# Nanobody substitutions against limonene-1,2-epoxide hydrolase

A loop leucine, offering both a greasy side chain and a backbone open to hydrogen bonding, marks this site on bacterial limonene-1,2-epoxide hydrolase. Nearby helices add nonpolar and charged residues. All structures and binding effects here come from a model's assessment of the interface, not from measurement.

Target sequence: MENHSVYSVGTAKEVVLALINAINHEDFQGARAYASTDMQFQGVLGAHYGAEAYFLDMEKMKLKYDIKRIFADGNDVCLLYNLDISGVTIFSCGWYHVEDGRVKSLKVVFDPRPILEKKK

Starting nanobody sequence: EVQLVESGGGLVQAGGSLRLFCAASGFTVSTYTMAWLRQAPGKRREWVAMIFQGGYTAYADSVKDRFTISRDNAKNTVSLQMNSLKPEDTAIYFCAAASSLFPFKDSEYDHWGQGTQVTVSS

Predicted complex (target, then binder):
């Protein structure tokens, strides 16, 4: 029972944009506020189970999201963006599911071939 | 405790084949990106082959179509099949593991084996 500590959470879109903004500014500690502790990340090359594993990798990568479009349907958000990885620009789509003001899961799709072929 | 132990190295004539094995303990190979790197005498360690959590593989241009990286989840091992070996393949071969999704630099690997020597004679 929450008697005097009810906080208004933003829309799912607002949660995802806040997360991406924090990551883009390398505010990885602040970014953790927008993810559930048990967040599930599923990407093309691999997965992270739990928010801490995800953010430790994000701290290494320091990704800069170039957002192209964002769509939301209730608690689901689709983010279309470009990233530079290993000197290659990759167009990606992320499906974020938000619960209780925090990202609970994230699935990412992109074509990995430019990254896999770039390594010498 | 985490360990990676390589085996299968040795002396082989040019044109021959060799299979390296990497046994992992203390973690599950399928939850990491696993890689083989090598260091020839007087050279920097270079990336050779990589298998990602999701099963995609990547190869250095110098070994593409000759080397194959594989993962055996039941035995918790990674292997490197090396065919059509050349004297230039002579090196110490290291098995390494990374929790990062894009571990293309040595600094991004969390765990390393001690290495196994491969010598290709002409």
């Amino acid at each position: 029972m929450e008697n005097h500590s009810v906080y208004s959470v933003g829309t799912a879109k607002e949660v995802v944009l806040a997360l991406i903004n924090a990551i883009n500014h390398e505010d990885f500690q602040g970014a953790r506020a927008y993810a559930s502790t048990d967040m599930q990340f599923q990407g093309v090359l691999g997965a992270h189970y739990g928010a801490e594993a995800y953010f430790l990798d994000m701290e290494k990568m320091k990704l800069k999201y170039d957002i192209k479009r964002i769509f939301a349907d209730g608690n689901d958000v689709c983010l279309l963006y470009n990233l530079d990885i290993s000197g290659v620009t990759i167009f990606s789509c992320g499906w974020y599911h938000v619960e209780d003001g925090r990202v609970k899961s994230l699935k990412v799709v992109f074509d990995p071939r430019p990254i896999l072929e770039k390594k010498k | 405790e985490v360990q990676l132990v390589e085996s299968g190295g040795g002396l082989v004539q040019a044109g021959g084949s060799l299979r390296l094995f990497c046994a992992a303990s203390g973690f599950t190979v399928s939850t990491y990106t696993m890689a083989w790197l090598r260091q020839a005498p007087g050279k920097r360690r270079e990336w050779v082959a990589m298998i990602f959590q999701g099963g995609y593989t990547a190869y250095a241009d110098s070994v593409k179509d000759r080397f194959t990286i594989s993962r055996d989840n039941a035995k918790n091992t990674v292997s490197l099949q090396m065919n059509s070996l050349k004297p230039e393949d002579t090196a110490i071969y290291f098995c390494a593991a990374a929790s990062s999704l894009f571990p293309f630099k040595d600094s991004e690997y969390d765990h390393w084996g001690q290495g196994t020597q491969v010598t290709v004679s002409s």

Numbering is sequential along each chain, not by an antibody scheme. The binder's CDR2 initially lies against that leucine, target L45, while CDR3 reaches target D57, K60, M61 and I115.

## Trial 1: L to G at position 101, F to W at position 104

L to G at 101 with F to W at 104 gives a large predicted loss. Binder L101 normally rests against target F41, G46 and H48, and binder F104 against target I115 and K119. The variant cannot be placed reliably, so a cavity left by glycine is only a possible cause.

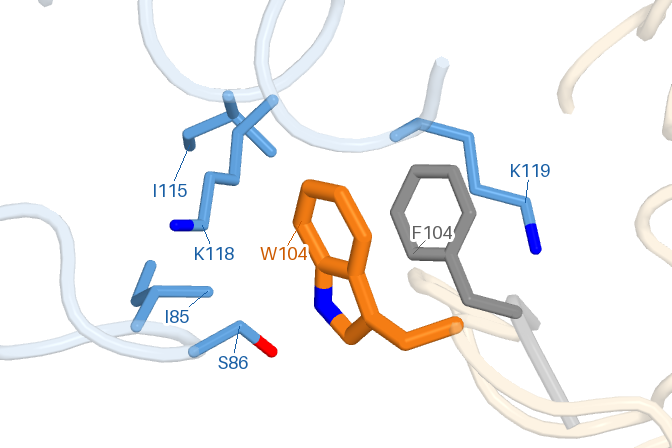
F to W at position 104, old side chain gray and new orange, with target I85, I115 and K119 in blue. Here and below, any dashes link polar atoms that lie close in one sampled model; some don't hold up in repeat predictions, and the text doesn't count them.

## Trial 2: Q to I at position 53, Y to R at position 59

With Q to I at 53 and Y to R at 59, predicted affinity is lower. Isoleucine still touches target G46 but loses glutamine's hydrogen bonds to the backbone of target L45 and A47, and binder G54 loses its backbone bond too. Position 59 has little contact either way, which points toward disrupted loop pairing.

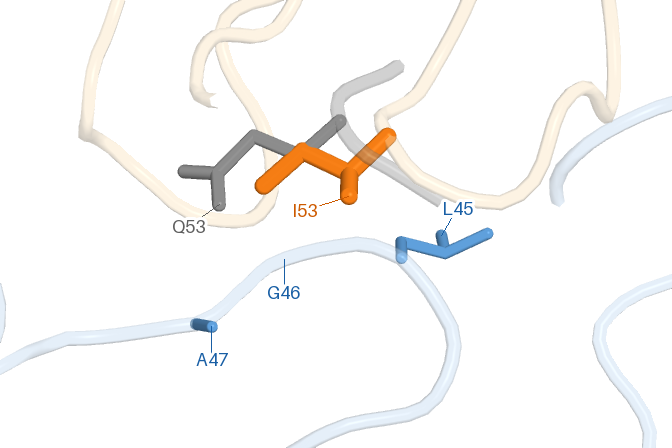
Q to I at position 53, beside target L45, G46 and A47.

## Trial 3: Q to H at position 53, F to P at position 102

Q to H at 53 plus F to P at 102 scores far below the start and yields no dependable pose. Proline probably cannot cover the nonpolar patch under binder F102 (target L45, M61, I85, F110 and I115), though histidine may also contribute.

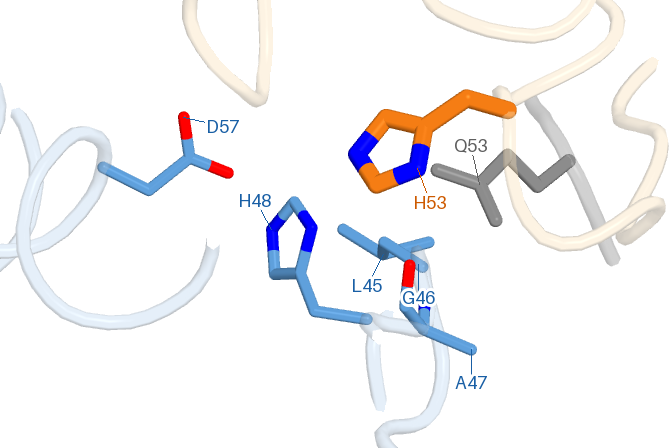
Q to H at position 53, near target L45, G46 and A47.

## Trial 4: S to Y at position 100, E to D at position 108

S to Y at 100 and E to D at 108 bring a predicted gain, and both carry forward. Serine's hydrogen bond to target D57 gives way to a ring lying across target D57, K60 and M61, while binder D108 grazes that lysine. Broader packing may outweigh the loss of binder D110's salt bridge to target K60.

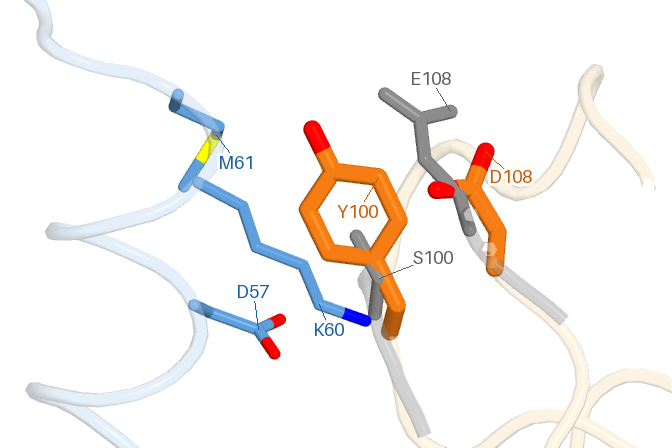
S to Y at position 100 and E to D at position 108, with target D57, K60 and M61.

## Trial 5: F to V at position 52, T to W at position 57

F to V at 52 with T to W at 57 makes a much poorer predicted binder, whose placement is uncertain. Valine may be too short to span target L45 and L116 as phenylalanine does, or tryptophan too bulky where threonine only brushes the latter.

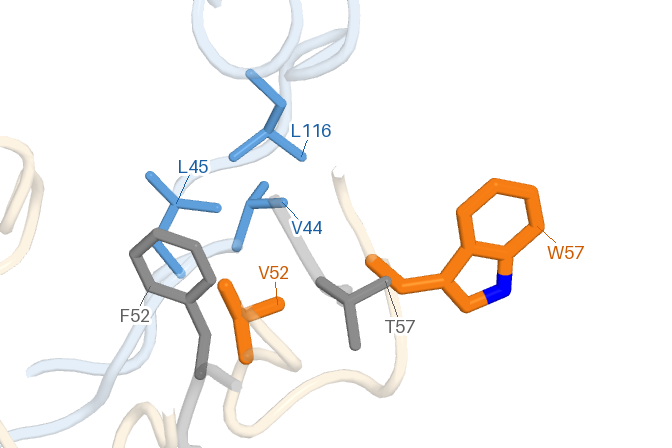
F to V at position 52 and T to W at position 57, with target V44, L45 and L116.

## Trial 6: Y to F at position 56, L to V at position 101

Y to F at 56 and L to V at 101 produce a large predicted loss. The ring at 56 loses target L116. Valine touches only target L45, giving up target F41, G46 and the backbone bond to target D57, perhaps because it is shorter and branches earlier.

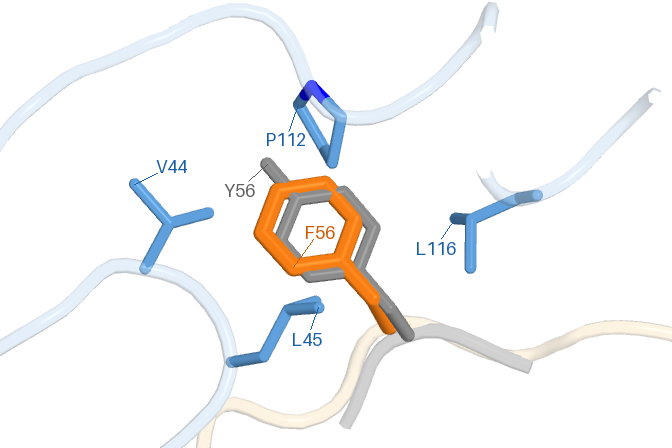
Y to F at position 56, among target V44, L45, P112 and L116.

## Trial 7: Y to S at position 100, L to W at position 101

After Y to S at 100 and L to W at 101, predicted affinity is far lower. Serine regains its bond to target D57 but forfeits tyrosine's packing. Tryptophan trades target G46 for L45 and M61, possibly crowding binder F102, which loses that methionine.

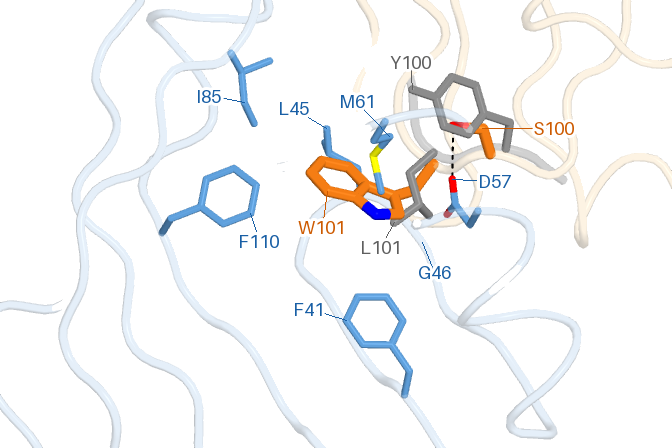
L to W at position 101 and Y to S at position 100, with target F41, L45, D57 and M61.

## Trial 8: G to A at position 54, F to L at position 102

G to A at 54 with F to L at 102 gives a large predicted gain, and both are kept. Where glycine only skims target L45, alanine packs against it and makes a backbone hydrogen bond. Leucine retains just target M61 from phenylalanine's patch. A firmer CDR2 is a plausible explanation, but neither substitution is tested alone.

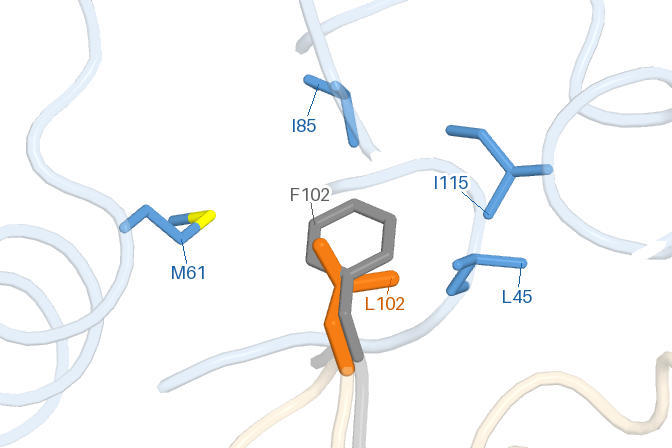
F to L at position 102, with target L45, M61, I85 and I115.

## Trial 9: Y to K at position 100, L to F at position 102

Y to K at 100 plus L to F at 102 scores far below the best design so far. Lysine loses target D57 and sits against target K60, whose salt bridge to binder D108 disappears, suggesting charge repulsion. Phenylalanine recovers its broad nonpolar contacts without rescuing the design.

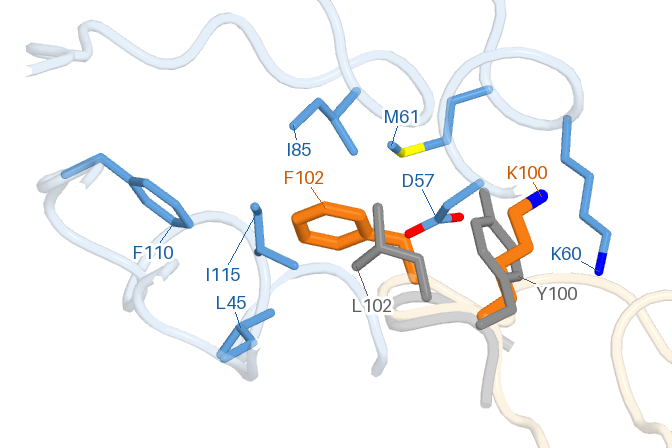
L to F at position 102 and Y to K at position 100, with target D57, K60, M61 and I85.

## Trial 10: F to Y at position 52, Q to W at position 53

The variant with F to Y at 52 and Q to W at 53 is expected to be a much weaker binder. No reliable arrangement emerges. Added bulk may spoil the original pair's close fit against target L45, G46 and A47.

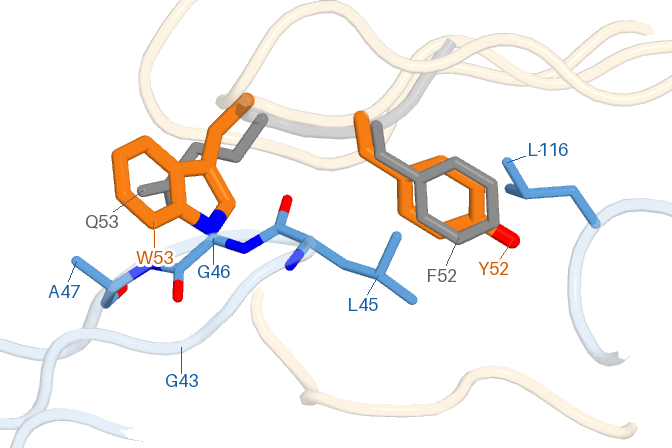
Q to W at position 53 and F to Y at position 52, laid onto the earlier design's pose beside target L45, A47 and L116.

## Trial 11: A to I at position 58, D to Q at position 108

A large predicted loss follows A to I at 58 and D to Q at 108. Neutral glutamine drops the salt bridge to target K60, although binder D110 takes it over. Isoleucine keeps alanine's contact with target L116, but nearby binder Y56 loses target P112, so crowding could also matter.

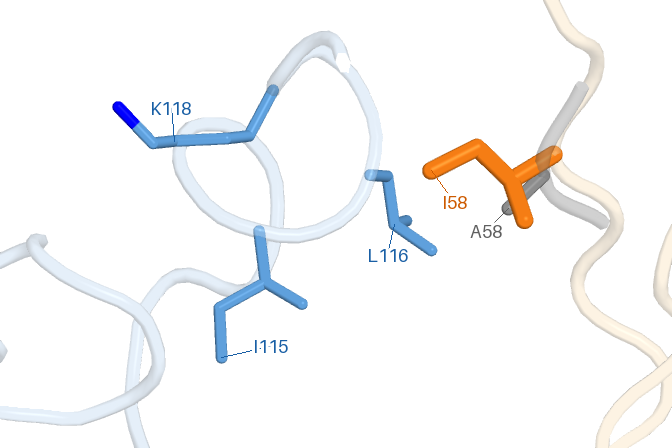
A to I at position 58, near target I115, L116 and K118.

## Trial 12: Y to L at position 56, L to Q at position 101

Y to L at 56 with L to Q at 101 makes a poorer predicted binder. Position 56 loses target V44 and L45. Glutamine hydrogen-bonds to target H48 but leaves target F41, perhaps a poor exchange for nonpolar packing. Binder D108's salt bridge also goes.

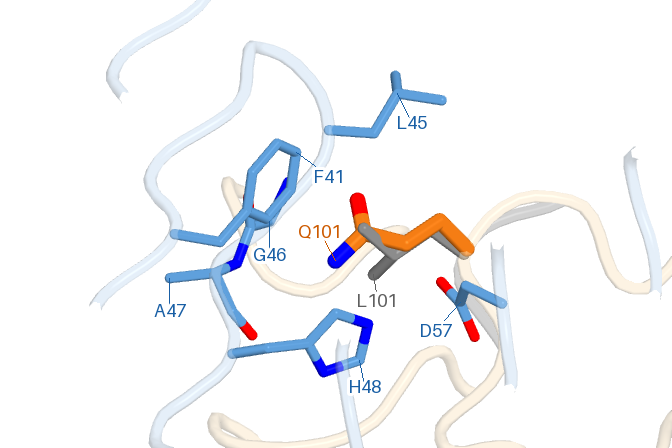
L to Q at position 101, with target F41, G46, H48 and D57.

## Trial 13: Y to L at position 56, S to T at position 99

Y to L at 56 with S to T at 99 leaves predicted affinity about unchanged, and neither is kept. Leucine again loses target V44 and L45, while threonine, like serine, hardly reaches target H48 and D57. This suggests that glutamine at 101 drives the previous trial's loss.

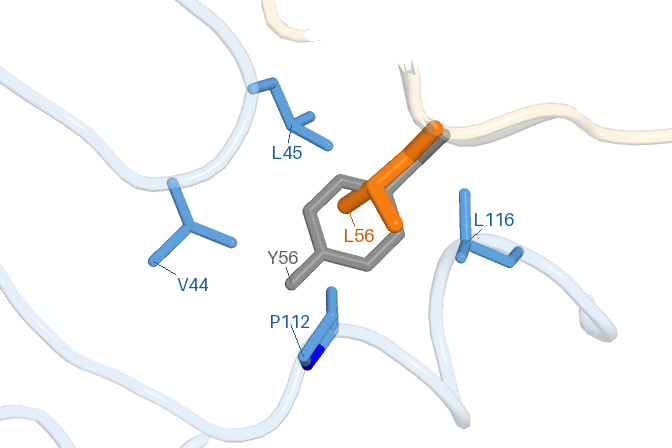
Y to L at position 56, with target V44, L45, P112 and L116.

## Trial 14: L to W at position 102, F to D at position 104

L to W at 102 plus F to D at 104 scores above the best design so far and replaces it. Tryptophan exchanges target M61 for L45, I85, I115 and K119, a largely nonpolar surface suited to a broad ring. Aspartate gives up phenylalanine's contact with target K118 and only skims K119. Binder W47 and M50 also engage the target's lysine-rich tail, so the gain may have several sources.

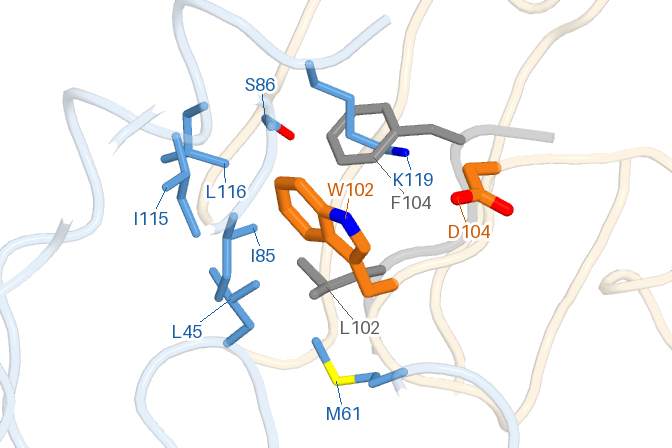
L to W at position 102 and F to D at position 104, with target L45, I85, I115 and K119.

## Trial 15: Q to K at position 53, Y to T at position 100

Predicted affinity is lower with Q to K at 53 and Y to T at 100. Lysine preserves glutamine's loop contacts. Threonine bonds to target D57 and touches K60 but misses M61, so reduced coverage of that helix is a likely cost.

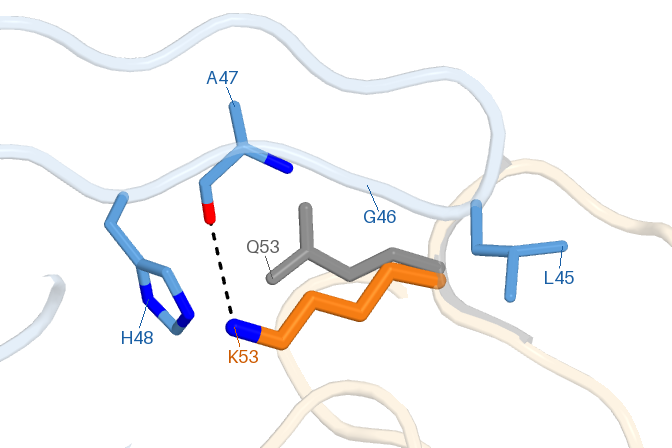
Q to K at position 53, beside target L45, G46 and A47.

## Trial 16: L to F at position 101, D to T at position 108

L to F at 101 with D to T at 108 is expected to give a much weaker binder. Phenylalanine keeps leucine's contacts and adds target A47, whereas threonine loses the salt bridge to target K60. The missing charge may be responsible, though a strained fit at 101 remains possible.

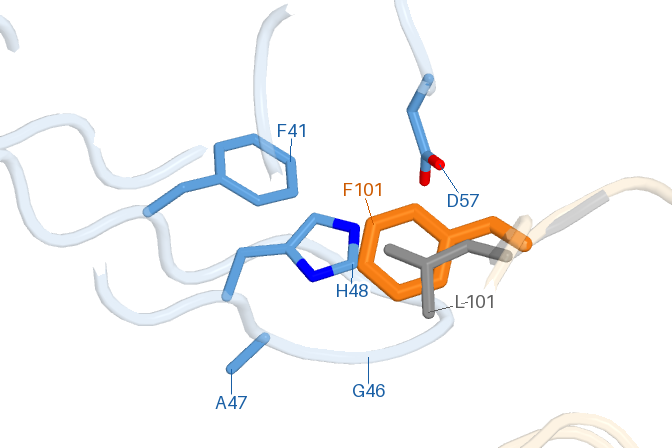
L to F at position 101, with target F41, A47 and H48.

## The best design overall

The trial 14 design ranks highest, scoring far above the start with a confidently modelled interface. It differs by binder A54, Y100, W102, D104 and D108.

Final sequence: EVQLVESGGGLVQAGGSLRLFCAASGFTVSTYTMAWLRQAPGKRREWVAMIFQAGYTAYADSVKDRFTISRDNAKNTVSLQMNSLKPEDTAIYFCAAASYLWPDKDSDYDHWGQGTQVTVSS

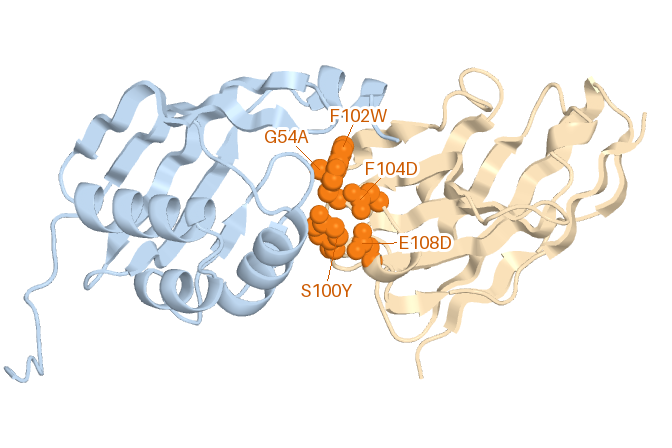
The final complex, target pale blue and binder pale orange, with side chains that differ from the start as orange spheres.

## What this target wants

Because substitutions come in pairs, preferences at single positions are inferences. In CDR2, the predictions favor backbone pairing with target L45 through binder Q53 and A54, with binder F52 covering target L45 and L116. Position 56 appears to accept leucine as well as tyrosine.

In CDR3, they favor tyrosine at 100 across target D57, K60 and M61, leucine at 101 against target F41, and aspartate at 108 opposite target K60. Position 102 suits a hydrophobic side chain, with tryptophan doing best alongside aspartate at 104.

The predictions argue against replacing leucine at 101, since every variant that does so scores lower. They also disfavor small or positive residues at 100, neutral ones at 108, proline at 102, and changes to binder F52 or Q53.